# Changing a minibinder against a Terriglobus acetyltransferase

The target is an acetyltransferase (GNAT) family protein from Terriglobus, or possibly one domain of it.

Target sequence: MIIRPVEDDDIVPMVKIRAVEWGDEAYWLNRITAYRDGRVSPQFGLPERALFVAVEDDSIVGFVAGNKTTRHNCQGELEWLNVAANKRGRGIADQLIARMGAWFVEQGAGRICVNAAVDNVAARRVYSRCGAEPMNDHWMIWADARRIAPPPSM

Starting binder sequence: RSFKEVFKGDFIKFAEKLEKAIEEAKSPEDLLKSLYEVQDQSPQDFVDFIYMQYGEELEALKTSGLEEQKKILRDILKGLRKFFLGQ

Predicted complex (target, then binder):
């Protein structure tokens, strides 16, 4: 499995993964393309952004997106994290988060936030095992991007 | 599931909180603060959708008086109700 920056041909596979849980392929094609092209930003989002894909056997199996921000006195924001349903439970999300963390460090972004409501237990569990802590009922935070890491492998 | 179906519940909660904030606001600064708090309690993708549709109107709030802010926000809510609820 390889984690690398997004390429044009990856967008449609990413959209298919995202839309399973989060809505229409047509909506997400427009939204993800606009985000990547810098035409739209999340609220408080700054222009600097990155998207990474996880590739296994020439197939996109997950992706992560994030941008610099001013939200919550943070400098980075993890935007989207998705893993294909049949590839979950294999640490792919953790590796994607670690790659995004390295990018935030490269950008000088220390404090990183992510939107995950308390009732989204699965998302909070993933972020928490990678070192994020609750900020409130809707947000989690990494106080230091250098500490974004999956748990030790054994 | 469609985007509308995924976020319909979030829209309902957002609308209830924002309508209360509109009724209770005593200054333009109060209403902006309340709007940002309501947004912060909502899923990011839902808030981003609103900004994709109504970004210019939302920016205008920063330089508007209280009554104009209320009108703008009520008009946005009307459009969102039509989109999410068919009303």
């Amino acid at each position: 499995m390889i984690i690398r920056p997004v390429e044009d041909d990856d967008i449609v596979p990413m959209v298919k993964i995202r839309a399973v849980e989060w809505g229409d392929e047509a909506y997400w094609l427009n939204r993800i393309t606009a985000y990547r092209d810098g035409r739209v930003s999340p609220q408080f989002g700054l222009p600097e952004r990155a998207l990474f894909v996880a590739v296994e056997d020439d197939s996109i199996v997950g992706f992560v997106a994030g941008n610099k921000t001013t939200r919550h006195n943070c400098q980075g924001e993890l935007e989207w994290l998705n893993v294909a349903a049949n590839k979950r439970g294999r640490g792919i999300a953790d590796q994607l988060i670690a790659r995004m963390g390295a990018w935030f460090v490269e950008q000088g972004a220390g404090r990183i936030c992510v939107n995950a409501a308390v009732d989204n237990v699965a998302a909070r569990r993933v972020y928490s095992r990678c070192g994020a802590e609750p900020m409130n009922d809707h947000w989690m935070i990494w106080a230091d991007a250098r500490r974004i890491a999956p748990p030790p492998s054994m | 599931r469609s985007f509308k179906e995924v976020f319909k519940g979030d829209f309902i909660k957002f609308a209830e909180k924002l309508e209360k904030a509109i009724e209770e606001a005593k200054s333009p600064e109060d209403l902006l603060k309340s709007l940002y708090e309501v947004q912060d309690q909502s899923p990011q993708d839902f808030v981003d959708f609103i900004y994709m549709q109504y970004g210019e109107e939302l920016e205008a709030l920063k330089t508007s008086g209280l009554e104009e802010q209320k009108k703008i926000l009520r008009d946005i809510l009307k459009g969102l109700r039509k989109f999410f609820l068919g009303q």

Nothing here has been measured in a lab: all structures and effects on binding are a model's predictions.

## 1. R1K

Q: Would R1K make the binder better?

A: Probably not; predicted binding looks unchanged. Arg1, at the binder's N-terminus, only grazes the target's Ala19, Gly23 and Asp24. Lysine keeps the positive charge and the same faint contacts. The starting design remains the baseline.

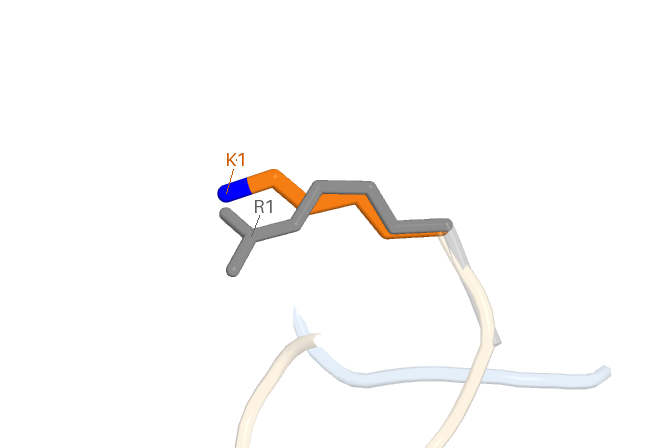
R1K, with no target residue near enough to draw; close-ups show the old side chain in gray, the new one in orange and target residues in blue. Each close-up shows one of several predicted models, with close polar atoms joined by dashes; the text follows the consensus of the predictions, so the two can differ.

## 2. F3Y

Q: Would the F3Y mutant bind more weakly than the baseline, or more strongly?

A: More weakly, the model predicts. Phe3, in the binder's first helix, rests against the target's Tyr27. With tyrosine, the model finds no reliable placement, so the new contacts are unknown. The added hydroxyl may be hard to accommodate in a spot suited to a nonpolar ring.

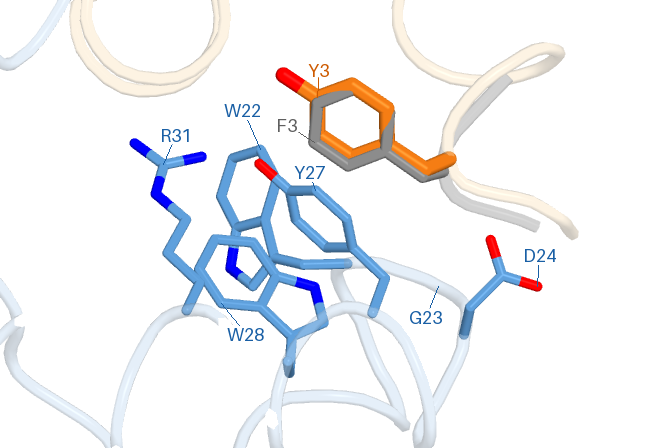
F3Y beside the target's Trp22, Tyr27, Trp28 and Arg31.

## 3. V6L

Q: What does V6L do to affinity for the target?

A: It lowers predicted affinity sharply. Val6, also in the first helix, sits against the target's Trp22. Leucine is hydrophobic too, but reaches farther, and the mutant's pose is uncertain. One possible reading is that Trp22 leaves little spare room.

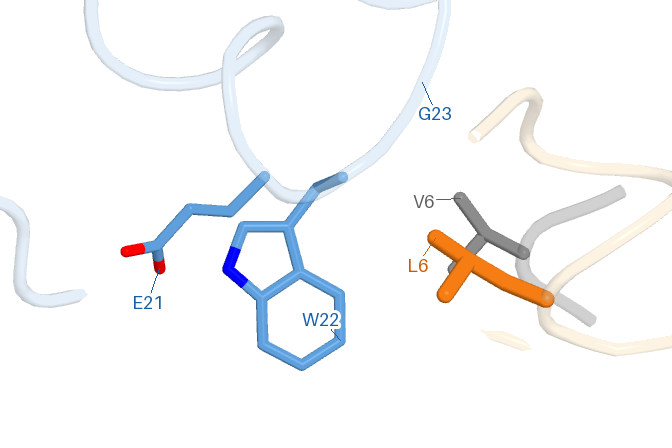
V6L with the target's Glu21, Trp22 and Gly23.

## 4. V6I

Q: Can I order V6I without worrying about losing binding?

A: No, binding is expected to drop. Isoleucine keeps valine's branching near the backbone and still meets the target's Trp22. Elsewhere, binder Asp45 gains packing, a backbone hydrogen bond and a salt bridge with target Arg31. Those gains do not explain the decline, but even one extra carbon may be too much at position 6.

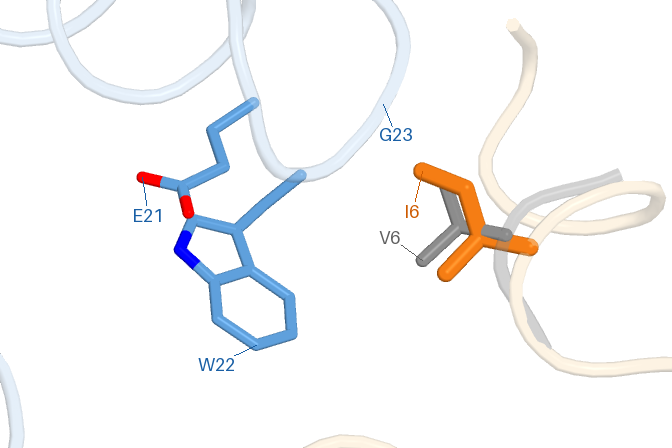
V6I near the target's Glu21, Trp22 and Gly23.

## 5. S2N

Q: Would S2N improve the binder?

A: Probably not; it looks worse in the model. Ser2 lies in the loop leading into the binder's first helix and brushes the target's Gly23 and Asp24. Asparagine does the same, so the contacts leave the loss unexplained.

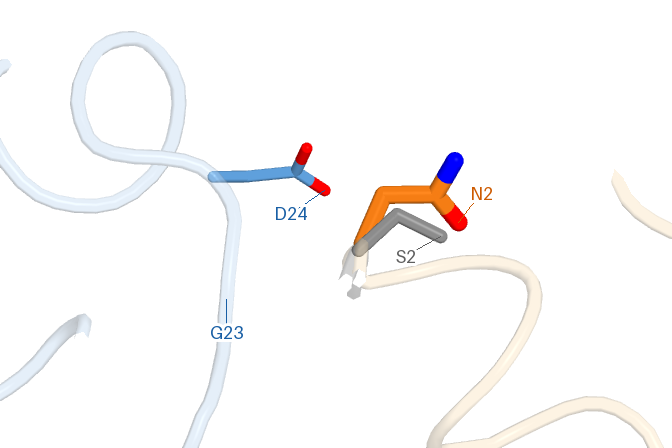
S2N next to the target's Gly23 and Asp24.

## 6. D45W

Q: Would the D45W mutant bind more weakly or more strongly than the baseline?

A: Much more weakly, by prediction. Asp45, in the binder's third helix, forms a salt bridge with the target's Arg18, hydrogen-bonds to Trp80 and lies against Trp28, though it is also near the like-charged Glu79. The tryptophan mutant cannot be placed with confidence. Losing the negative charge and forcing in a large ring probably both hurt.

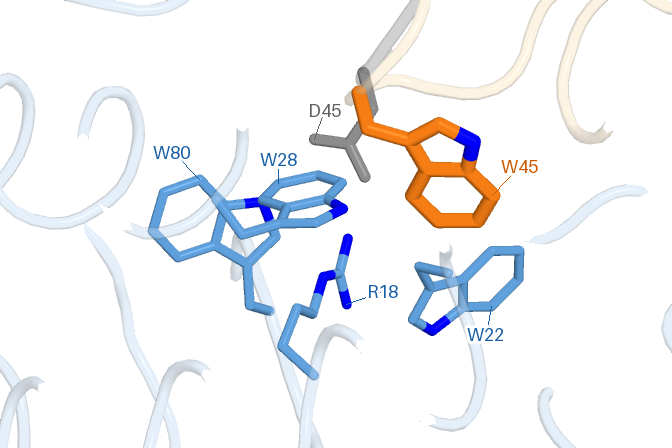
D45W among the target's Arg18, Trp22, Trp28 and Trp80.

## 7. Q44S

Q: How does Q44S affect affinity?

A: It raises predicted affinity. Gln44, at the start of the binder's third helix, hydrogen-bonds to the target's Glu77 and Glu79. Serine gives up those bonds but keeps the packing and backbone hydrogen bond with target Asn115.

Its neighbors gain contacts: binder Asp40 settles against target His72, binder Ser42 makes a backbone hydrogen bond to Asn115, and binder Asp45 forms a salt bridge with target Arg31. The smaller side chain may let this whole stretch seat better. Q44S is carried forward into the new baseline.

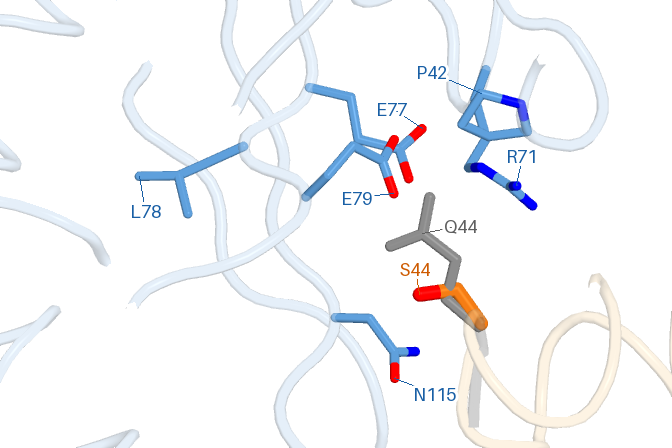
Q44S with the target's Glu77, Glu79 and Asn115.

## 8. D45Q

Q: Can I order D45Q without risking binding?

A: No, predicted binding falls. In the baseline, binder Asp45 has salt bridges with the target's Arg18 and Arg31, plus hydrogen bonds involving Arg31 and Trp80. Neutral glutamine loses these and merely leans on target Trp22 and Trp28. Taken with the tryptophan result, this suggests the site favors a short, negatively charged side chain.

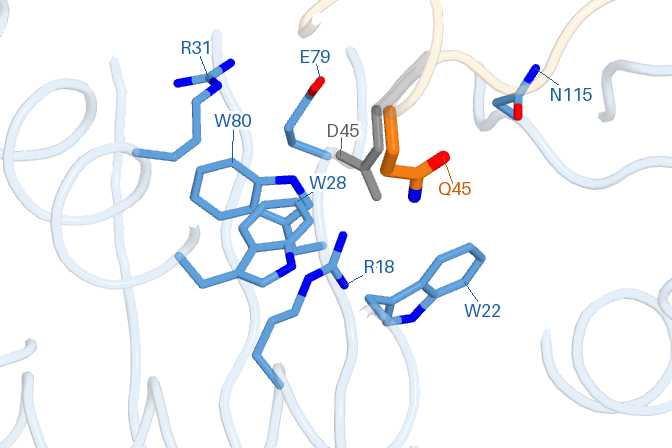
D45Q amid the target's Arg18, Trp22, Trp28, Arg31 and Trp80.

## 9. F49I

Q: Would F49I make for a better binder?

A: Probably not; the prediction is worse. Phe49, in the binder's third helix, lies against the target's Tyr27, which isoleucine hardly reaches. Binder Ser42 also loses its backbone hydrogen bond to target Asn115. A broad aromatic ring seems to cover the tyrosine better than a shorter, branched chain.

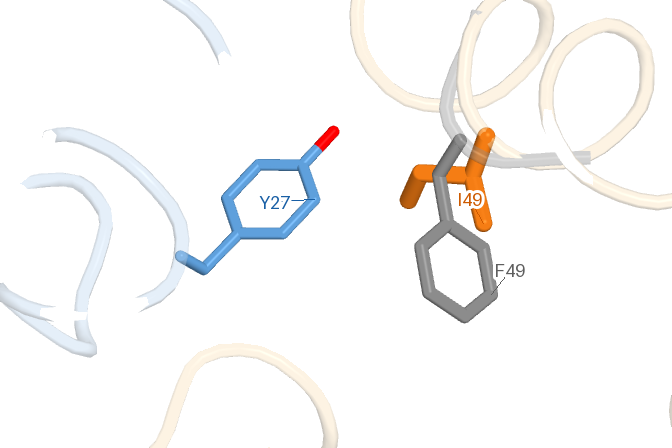
F49I beside the target's Tyr27.

## 10. R1Q

Q: Would the R1Q mutant be a weaker or a stronger binder than the baseline?

A: Probably neither; the two are predicted to be roughly equal. Binder Arg1 skims the target's Ala19 and Gly23, while glutamine skims Gly23 and Asp24. Binder Phe3 picks up contact with target Trp28, without clear benefit. Positive charge appears unnecessary at this terminus, and the baseline stands.

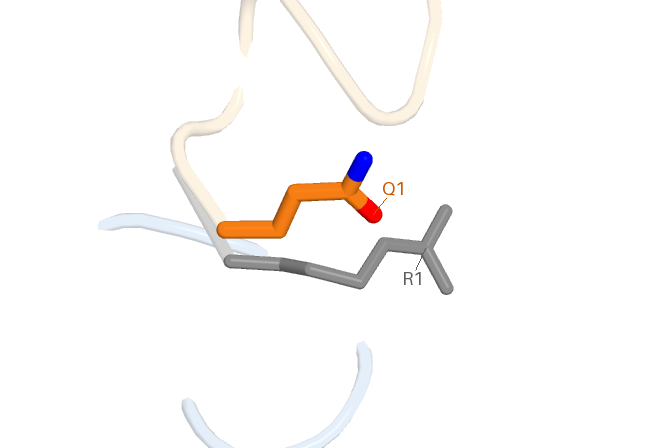
R1Q, with no target residue close enough to appear.

## 11. S44K

Q: What does S44K do to affinity?

A: It greatly lowers predicted affinity. Lysine keeps serine's contacts with the target's Asn115, forms salt bridges with Glu77 and Glu79, and presses on Trp139. However, it also approaches the target's positively charged Arg71.

Meanwhile, binder Asp40 loses its packing on target His72 and its backbone hydrogen bond to Trp139, and binder Ser42 loses its bond to Asn115. Both glutamine and lysine reach the glutamates, yet both fare worse than serine. Long side chains here may unsettle the preceding segment, with charge repulsion perhaps adding to lysine's cost.

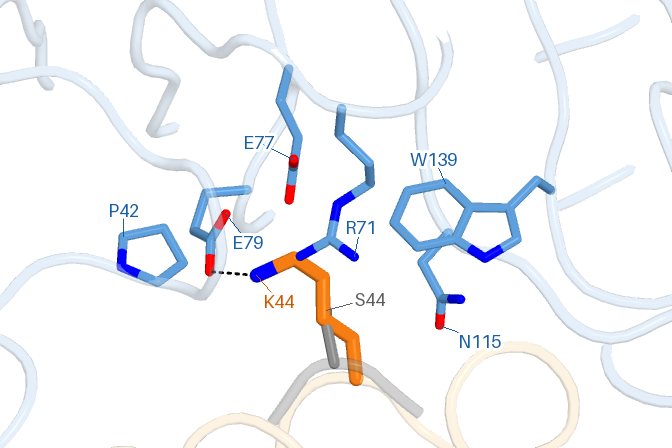
S44K with the target's Arg71, Glu77, Glu79, Asn115 and Trp139.

## 12. P43N

Q: Can I order P43N without worrying about weaker binding?

A: Yes, binding is predicted to improve greatly. Binder Pro43, in the loop just before the third helix, only lightly touches the target's Asn115. Asparagine is similarly glancing, toward Asn115 and Trp22. Binder Asp40 and Gln41 stop packing on target His72 and His138, respectively, and binder Asp45 loses its salt bridge with target Arg31.

These contacts do not account for the gain. Proline restricts the backbone, so replacing it might let the loop take a more suitable shape. P43N joins Q44S in the baseline.

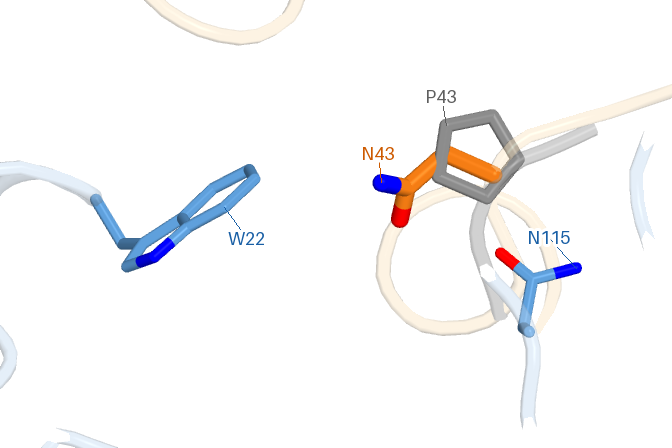
P43N near the target's Trp22 and Asn115.

## 13. Q87E

Q: Would Q87E make the binder any better?

A: Probably not; the model sees about the same binding. Position 87 is the binder's C-terminus, where neither glutamine nor glutamate makes lasting contact with the target. The added negative charge has no evident partner, and the change is not kept.

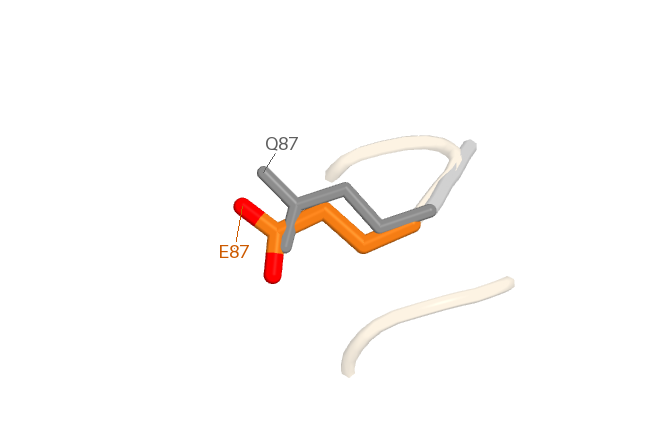
Q87E, with no target residue within drawing range.

## 14. V6M

Q: Would the V6M mutant bind more weakly than the baseline, or more strongly?

A: Far more weakly, the model predicts. Methionine, like valine, contacts the target's Trp22. Binder Arg1 gains a backbone-to-backbone hydrogen bond with target Asp24, and binder Phe3 now rests on that same residue. The longer side chain may be nudging the first helix out of position. Leucine, isoleucine and methionine all do worse than valine, consistent with a tight space.

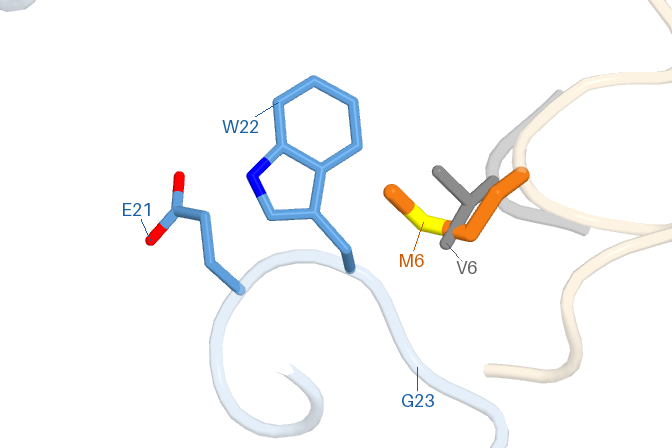
V6M against the target's Glu21, Trp22 and Gly23.

## 15. M52F

Q: What is the effect of M52F on affinity?

A: It leaves predicted affinity about the same. Met52, in the binder's third helix, lies along the target's Arg31, whereas phenylalanine meets the target's Val40. One packing contact seems to substitute for another, and methionine stays in the baseline.

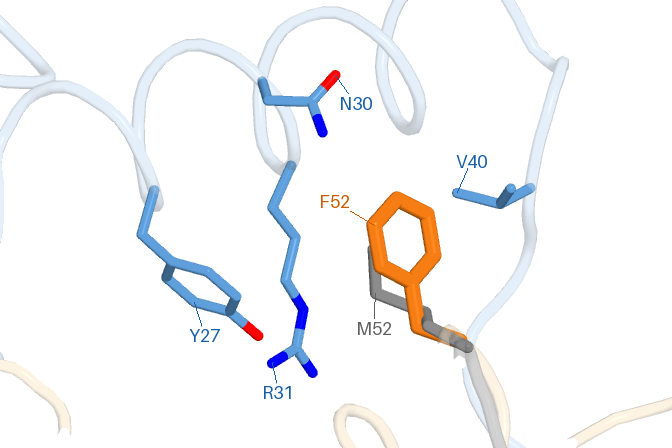
M52F with the target's Tyr27, Arg31 and Val40.

## 16. D48H

Q: Can I order D48H without fear of losing binding?

A: Yes, binding is expected to hold steady. Asp48, in the binder's third helix, forms a salt bridge with the target's Arg31, rests on its Pro42 and hydrogen-bonds to its Gln43 backbone, but sits near the like-charged Glu79. Histidine instead packs against and hydrogen-bonds to Arg31.

Binder Asp45 regains its salt bridge with Arg31, while binder Phe49 and Met52 lose their packing on target Tyr27 and Arg31. These trades, along with relief from Glu79, may cancel out. The baseline keeps aspartate.

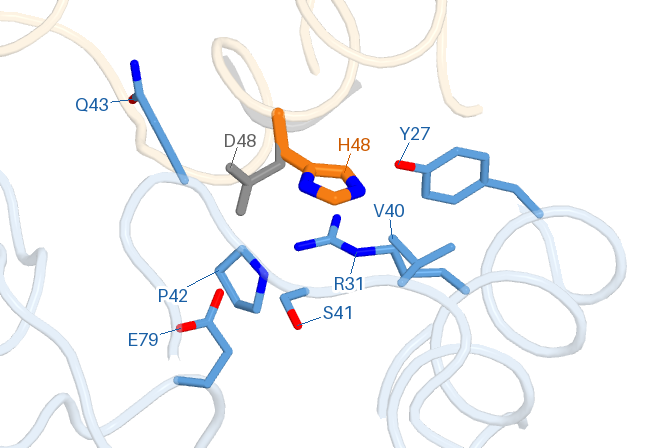
D48H with the target's Arg31, Pro42, Gln43 and Glu79.

## The best design and what the target wants

The best design carries P43N and Q44S. It is predicted to bind far better than the start, with a confidently modelled interface.

Final binder sequence: RSFKEVFKGDFIKFAEKLEKAIEEAKSPEDLLKSLYEVQDQSNSDFVDFIYMQYGEELEALKTSGLEEQKKILRDILKGLRKFFLGQ

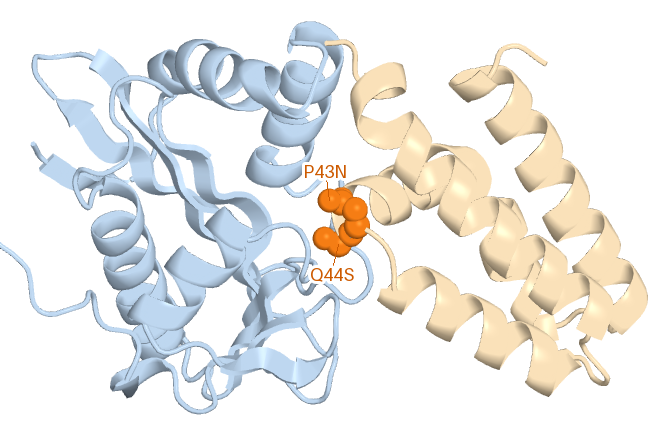
The whole final complex, with the target in pale blue, the binder in pale orange and the side chains that differ from the start as orange spheres.

The predictions favor close-fitting nonpolar side chains on the target's aromatic patch: binder Val6 and Phe7 on Trp22, and binder Phe3 and Phe49 on Tyr27. They also favor aspartate at binder position 45, pairing with target Arg18 and hydrogen-bonding to Trp80.

A small serine is preferred at binder position 44, beside target Asn115, and asparagine over proline at 43. Nearby, binder Gln39, Asp40, Gln41, Ser42 and Tyr51 supply hydrogen bonds to the target's Gln43, His72, Asn115, Asn136, His138 and Trp139, though these binder residues are untested, as is Phe7. Binder positions 1, 48, 52 and 87 tolerate the changes tried.

The predictions argue against enlarging binder Val6, replacing Asp45 with a larger neutral residue, or putting a long side chain at 44, even to gain salt bridges. They also disfavor asparagine at 2, tyrosine at 3 and isoleucine at 49.